Nanobody variants against oxalyl-CoA decarboxylase

Target, bacterial oxalyl-CoA decarboxylase: MNAAKPYAKAAFRVNQPQDLGIALARAIRVSVSGRPGGVYLDLPANVLAATMEKDEALTTIVKVENPSPALLPCPKSVASAISLLAKAERPLVILGKGAAYSQADEQLREFIESAQIPFLPMSMAKGILEDTHPLSAAAARSFALANADVVMLVGARLNWLLAHGKKGWAADTQFIQLDIEPQEIDSNRPIAVPVVGDIASSMQGMLAEFENKTHLRLRWCGAIF

Starting nanobody, numbered sequentially along the chain: DVQLVESGGGLVQAGGSLRLSCAASGFTISDYYTYWGRQAPGKGREWVSGINGEGGLTYYAKSVKGRFTISRDNAKNTLYLQMNNLKPEDTALYYCARMDLMIYAGAYWGQGTQVTVSS

Predicted complex (target, then binder):
């Protein structure tokens, strides 16, 4: 059991066969909560060899409902993010691994398409939207980074692959950062609007704010992108 | 010169239909993402529907999905928007546009065609 802890988020040992259902439910909840990660279940030989009456065994099955409740973002942060995007002339969305792990694909697609904002998927975020999506800036990465004036980081940090927000970026680029945990907000370059919360919930809030502020609708539907 | 000329707008009663056309010149319409946008009086521009260059995949704003259909005729170099079950909130100046993400420059777009939906 403890031998797996250096390589896994958590490890659990099942001591009796009737506890397998609860142990699986706990493992599922732990694996998807907070920062997702692998979880190890230790099944001793006596548990693996054990048998149970069918009716008794079925009563031990635990269905996991709502394994990771949504952490809602601050509404003022959402409003500030939309206000900054509404002022952008060359907006860009960067999708990081946090976006890929958040099960926010539908919310991200709807926001990107409604706002018609170009997006750049980092390698772990490929597949959230199709590679051939007309708003994908992947084929023009360097141009997009050099010219964007407002950049929204979704589950992404300004790491070495993004030159820490420095080389290859316009000097006056402003950043919005969406992430599930406050410690993920980058400190190497000022983040104009941090949005902390569940990424799917944050994107839903941003979509609602975008739709409610019709007088501040993003200009690039017919302006430029 | 890149030019886009919209036509087919007019006055229609709620529940009615219109078909908008956008004649493109100076470029091949099937090589680019092209789209329809609209601007209601006193409001910002709103994206309505787009069609990808290669493959012809179509995309729709939530407010029009199921009611509007974008299409194109490559032989005529023309983009279309079939608008069914029109509502008063669809009243706007409708534009067609060509987007090029590689330059971030303004989309090439036309003068627009007015659609007015009476209740």
């Amino acid at each position: 059991m403890n031998a797996a802890k250096p390589y896994a988020k958590a490890a659990f040992r099942v001591n009796q066969p009737q506890d397998l259902g609860i142990a699986l439910a706990r493992a599922i909840r732990v694996s998807v909560s907070g920062r997702p990660g692998g979880v190890y279940l230790d099944l001793p030989a006596n548990v693996l060899a054990a048998t149970m009456e069918k009716d008794e065994a079925l009563t031990t099955i635990v269905k996991v409902e709502n394994p990771s409740p949504a952490l809602l973002p601050c509404p003022k942060s959402v409003a500030s993010a939309i206000s900054l995007l509404a002022k952008a002339e060359r907006p860009l969305v960067i999708l990081g691994k946090g976006a890929a792990y958040s099960q926010a694909d539908e919310q991200l697609r709807e926001f990107i398409e409604s706002a018609q904002i170009p997006f750049l998927p980092m390698s772990m975020a490929k597949g959230i939207l199709e590679d051939t999506h007309p708003l994908s800036a992947a084929a023009a990465r360097s141009f997009a980074l050099a010219n964007a004036d407002v950049v929204m980081l979704v589950g992404a940090r300004l790491n070495w692959l993004l030159a820490h927000g420095k080389k290859g970026w316009a000097a006056d680029t402003q950043f919005i950062q969406l992430d599930i945990e406050p410690q993920e907000i980058d400190s190497n370059r000022p983040i104009a609007v941090p949005v902390v919360g569940d990424i799917a919930s944050s994107m839903q809030g941003m979509l609602a704010e975008f739709e409610n502020k019709t007088h501040l609708r993003l200009r690039w539907c017919g302006a430029i992108f | 010169d890149v030019q886009l000329v919209e036509s087919g707008g007019g006055l229609v009663q709620a529940g009615g239909s219109l078909r908008l056309s956008c004649a493109a010149s100076g470029f091949t319409i099937s090589d680019y993402y092209t789209y329809w946008g609209r601007q209601a009086p006193g409001k910002g521009r709103e994206w309505v529907s787009g069609i990808n260059g290669e493959g012809g995949l179509t995309y729709y704003a939530k407010s029009v999905k199921g009611r509007f259909t974008i299409s194109r005729d490559n032989a005529k170099n023309t983009l279309y928007l079939q608008m069914n079950n029109l509502k008063p909130e669809d009243t706007a100046l409708y534009y067609c546009a060509r987007m090029d993400l590689m330059i971030y420059a303004g989309a090439y777009w036309g003068q627009g065609t007015q659609v007015t939906v009476s209740s």

All structures and binding outcomes here are computed predictions, not measurements.

1. If we swap Y59A and Y104F into the binder, does it hold the target any differently? Yes, its predicted hold weakens, so the start remains the working design. Binder Y59, in CDR2, hydrogen-bonds to target E130 and rests against P134, and alanine has neither the hydroxyl nor the ring for this. In CDR3, phenylalanine keeps the ring that lies against target R90, F143 and N147. The mutant cannot be placed reliably, so its contacts are unknown.

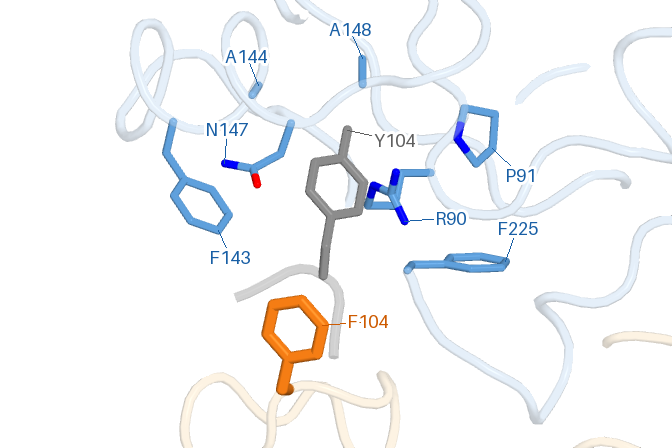
Y104F overlaid on the earlier pose near target R90, F143 and N147, with the old side chain gray, the new one orange and target residues blue. In every panel, a dashed line is a polar contact in that particular model; some don't hold up in repeat predictions, and the text doesn't count them.

2. If Y59A and I103G were made, would the binder lose grip? Yes, its grip is predicted to loosen, and neither substitution is kept. No dependable pose emerges. Since I103 in CDR3 has no stable target contact to give up, the likelier cost is the tyrosine's bond to target E130 and its packing against P134.

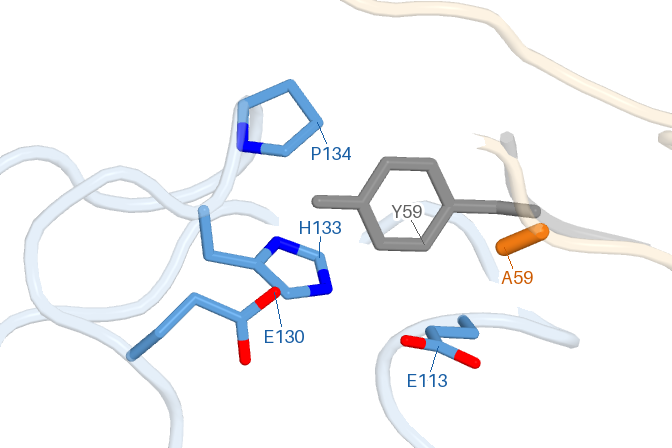
Y59A overlaid on the earlier pose beside target E130, H133 and P134.

3. Do I103G and G106I together hurt or help binding? They are predicted to help, and this mutant becomes the working design. Position 103 still has no lasting contact, while CDR3 position 106 goes from grazing target A223 to a backbone-to-backbone hydrogen bond with G222. The pose shifts, bringing binder K62 against target E110 and taking binder M102 off target A140. A backbone bond needs no particular side chain, so the gain may reflect how the loop sits.

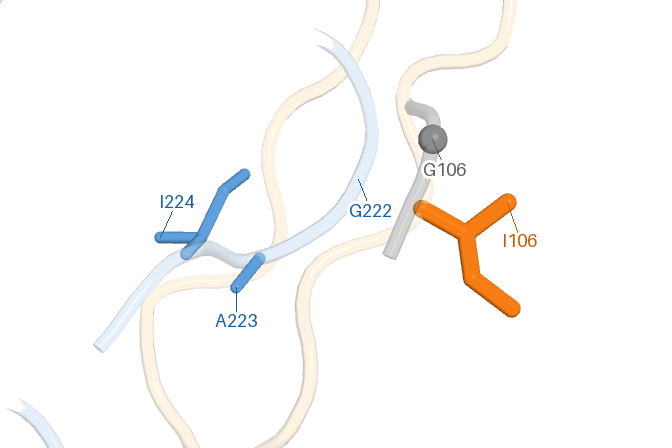
G106I with target G222, A223 and I224.

4. Suppose the working design acquires Y104A and A105V: which way does binding move? Sharply downward, by prediction, so both are left behind. In CDR3, Y104 lies against target F143, and A105 against target A223 and I224. Removing the aromatic ring and adding a branched neighbor plausibly spoils that fit, though the mutant's placement is too uncertain to tell.

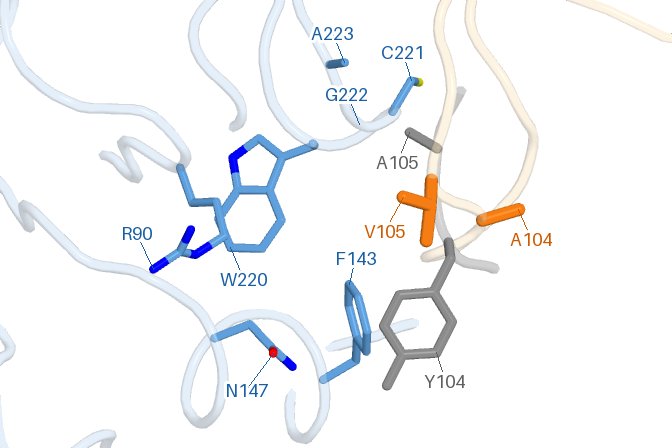
Y104A and A105V with target R90, F143, N147 and A223.

5. If D100K and Y104S were made, would binding suffer? Yes, predicted binding suffers badly, and the working design stands. Serine is too small to replace the ring against target F143, while lysine reverses the charge of a CDR3 residue that only brushes target I224. Either could matter, and there is no trustworthy pose to settle it.

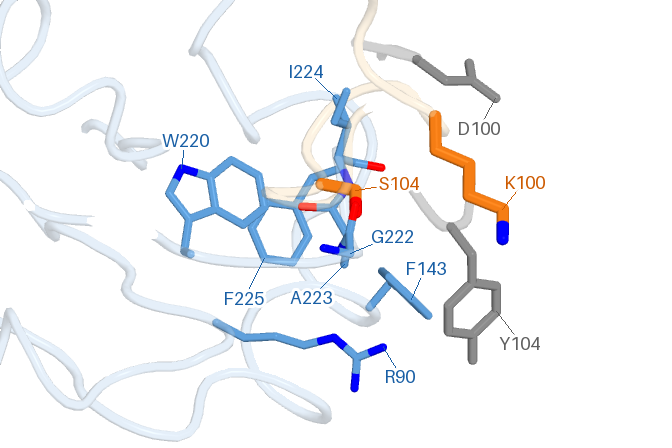
Y104S and D100K overlaid on the earlier pose near target R90, F143 and I224.

6. If we dropped the mutant with M99R and L101M from the panel, would we miss a better binder? No, predicted binding declines, and it can go. In CDR3, M99 only skims target Q116 and L135, whereas arginine hydrogen-bonds to Q116, including its backbone, and presses on L135. Binder position 101 loses a faint touch on target F225. These contacts do not explain the decline, although the cost of partly burying a charge can outweigh new hydrogen bonds.

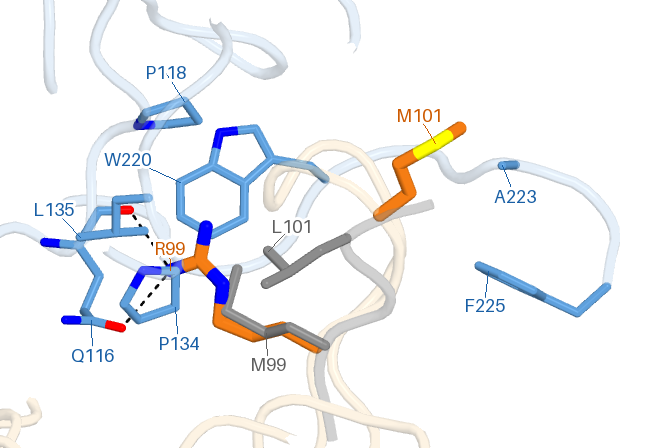
M99R and L101M with target Q116, L135 and F225.

7. With L101I and A105S swapped in, does the binder hold on any differently? Yes, its modelled hold is weaker, so neither carries forward. Isoleucine trades that faint touch for packing against target P118, L135 and A137. Serine exchanges packing against target A223 and I224 for a backbone bond with A223. Elsewhere, binder G44 loses its backbone bond to target T214, and binder Y59 leaves target H133. Local gains may come at the expense of the wider fit.

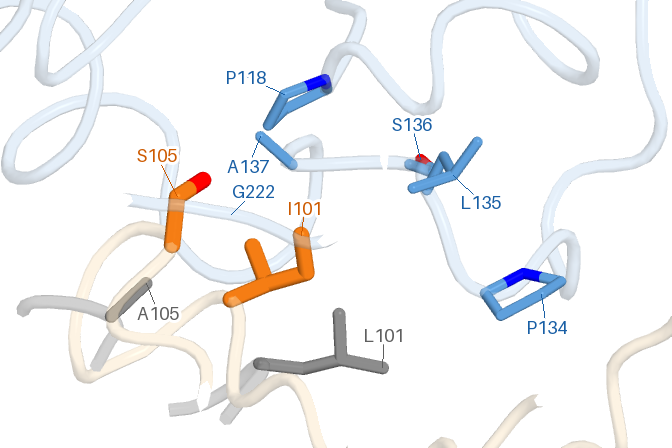
A105S and L101I near target P118, L135, A137 and G222, with the old binder overlaid on the new pose.

8. Would Y59A with D100E cost the binder its grip? Yes, the predicted grip loosens greatly, and the mutant, which has no reliable pose, is set aside. Glutamate keeps the charge at a position that scarcely reaches target I224. Alanine is the more drastic change, removing the side chain that bonds to target E130 and covers H133 and P134, so it is the stronger suspect.

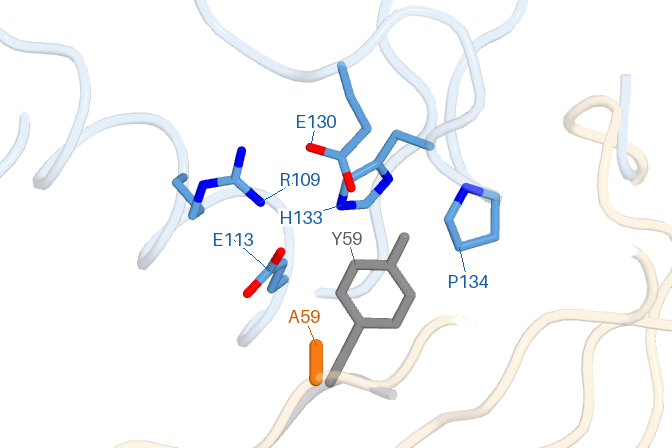
Y59A overlaid on the earlier pose among target E113, E130, H133 and P134.

9. Does pairing L57N with I106G hurt or help? It helps predicted binding, giving a new working design that carries L57N and I103G. In CDR2, position 57 grazes target T132 before and after, and a polar side chain may suit such a lightly engaged site. Restoring glycine at 106 gives up the backbone bond to target G222, which therefore looks dispensable. Binder M99 now packs against target L135, and binder L101 against target F143. This hydrophobic contact may outweigh the repulsion as binder R45 approaches target R217.

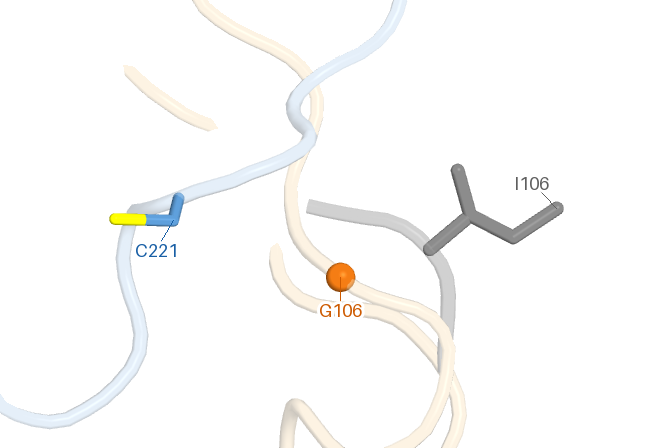
I106G near target C221, with the old binder overlaid on the new pose.

10. If this working design acquires Y59A and Y104F, where does binding go? Steeply down in the prediction, and the pair is not kept. Binder A59 still meets target H133 and P134 but cannot bond to E130. Binder F104 stays against target R90, P91, P118 and N147, yet loses F143 and the hydrogen bond to the P91 backbone. The pose shifts, adding packing of binder Y33, Y35 and N57 against target L135, Q116 and T132, respectively. With so much packing present, the missing hydroxyls are a likely cause, though their shares cannot be separated.

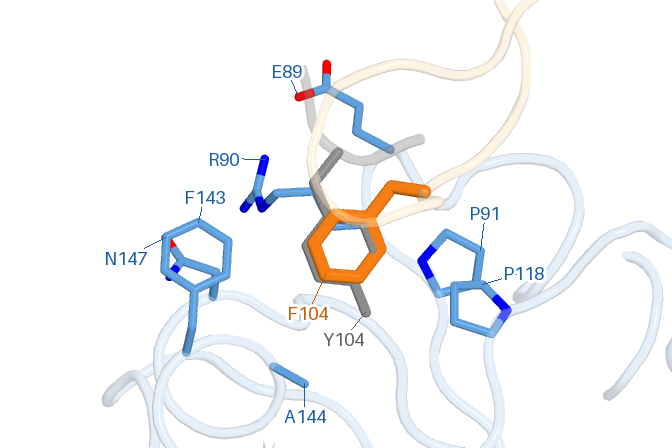
Y104F with target R90, P91, P118, F143 and N147.

11. Would binding suffer under Y35L and Y108H? No, it is predicted to improve, and both join the working design. Position 35 in CDR1 only brushes target Q116 either way, and position 108 in CDR3 loses its contact with target I224. The benefit may lie in the framework: binder K43 settles against target T214, binder E46 packs and forms a salt bridge with target R217, and binder R45 no longer crowds that positive charge. These changes appear to offset binder M99 leaving target L135 and binder M102 leaving target A144.

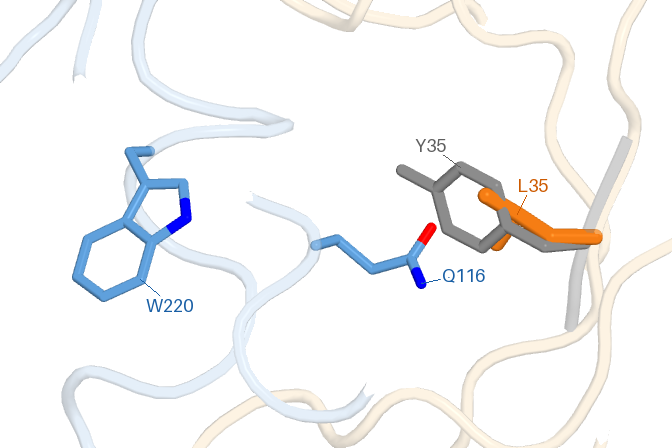
Y35L with target Q116 and W220.

12. Would leaving out the mutant with Y33L and A107V mean missing a better binder? No, computed binding falls a long way, so it stays out. Y33 in CDR1 hydrogen-bonds to target Q116 and lies against Q116 and P134, while A107 in CDR3 just skims target C221 and F225. The new contacts are uncertain, but leucine's side chain cannot make that bond, which may explain the fall. Valine's added bulk could also contribute.

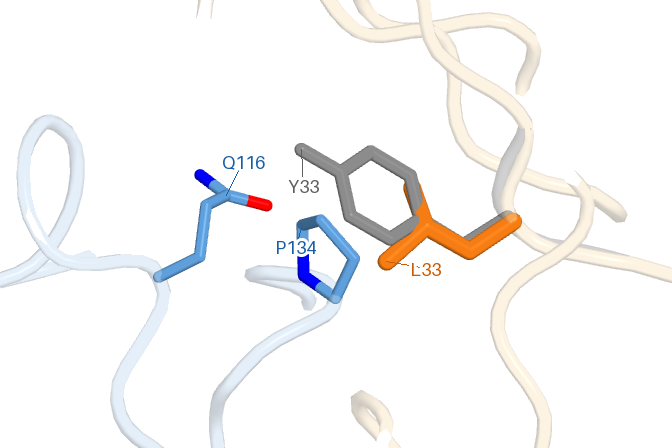
Y33L overlaid on the earlier pose beside target Q116 and P134.

13. If we swap in Y33T and L101V, does the hold change? Yes, it is predicted to be much weaker, and the working design is unchanged. Threonine has a hydroxyl but probably lacks the reach to target Q116, and valine shortens the side chain resting on target F143. Without a credible pose, both explanations remain inferences.

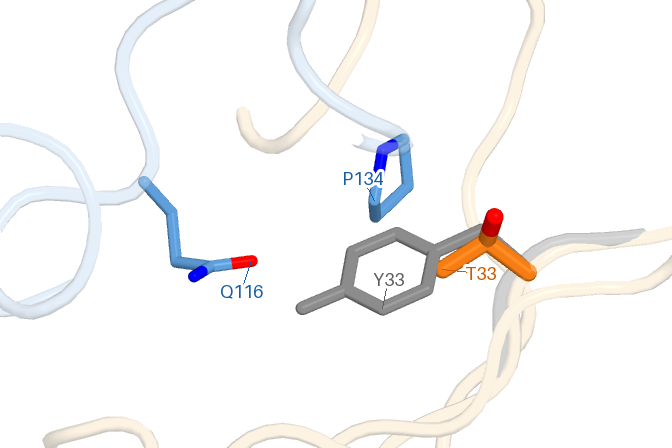
Y33T overlaid on the earlier pose beside target Q116 and P134.

14. If Y59I and G106I were made, would the binder lose grip? Yes, a great deal by prediction, so neither is adopted. Binder I59 packs against target E113, H133 and P134 but loses the E130 bond. Binder position 106 goes from grazing target C221 to lying against F225. In the framework, K43 and G44 let go of target T214, and E46 loses its packing against target R217. Since G106I also appears in an improved mutant, suspicion leans toward position 59, where hydrophobic bulk alone seems insufficient.

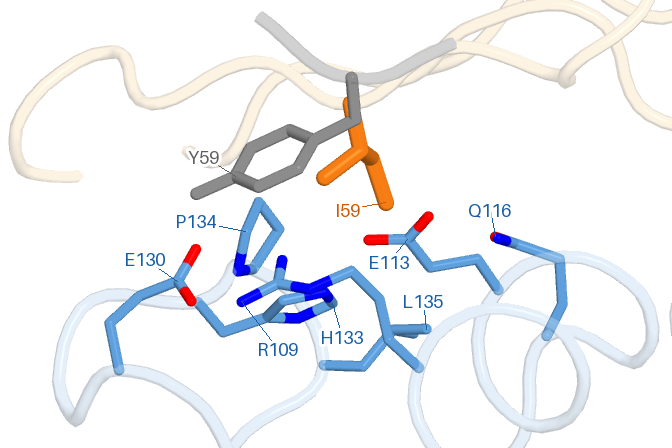
Y59I with target E113, E130, H133 and P134.

The best design overall is mutant 11, which carries Y35L, L57N, I103G and Y108H. Its interface is modelled with confidence, and it is predicted to bind far better than the start.

Its sequence: DVQLVESGGGLVQAGGSLRLSCAASGFTISDYYTLWGRQAPGKGREWVSGINGEGGNTYYAKSVKGRFTISRDNAKNTLYLQMNNLKPEDTALYYCARMDLMGYAGAHWGQGTQVTVSS

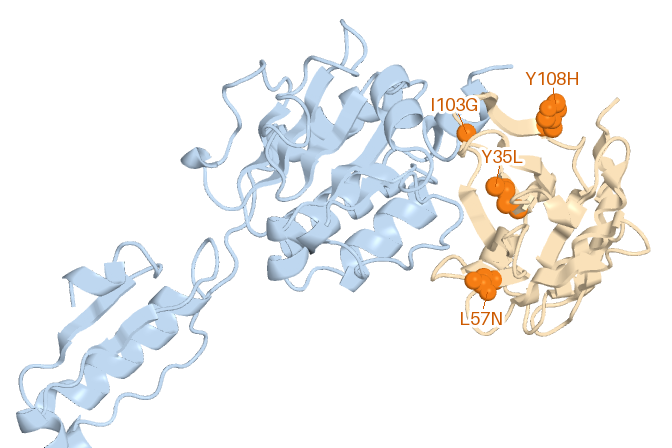
The final complex, with the target pale blue, the binder pale orange and side chains that differ from the start as orange spheres.

What, then, does this target want from a binder? The predictions favor tyrosines at binder positions 33, 59 and 104, each offering a ring for packing and a hydroxyl for bonding, to target Q116, E130 and the R90 and P91 backbone, respectively. Binder N52 adds a bond to the backbone of target T132. Hydrophobic M99, L101 and M102 in CDR3 suit the surface formed by target P118, A137, F143 and C221. The framework contributes too: residues 43 to 47 run along target T214, R217 and L218, with acidic E46 answering the arginine, and binder W47 and W109 covering the leucine.

The predictions disfavor mutants that replace any of those three tyrosines, although each replacement comes with a second substitution. They also caution against adding local contacts at the expense of established ones. The changes they favor fall at lightly engaged positions and leave the main anchors intact.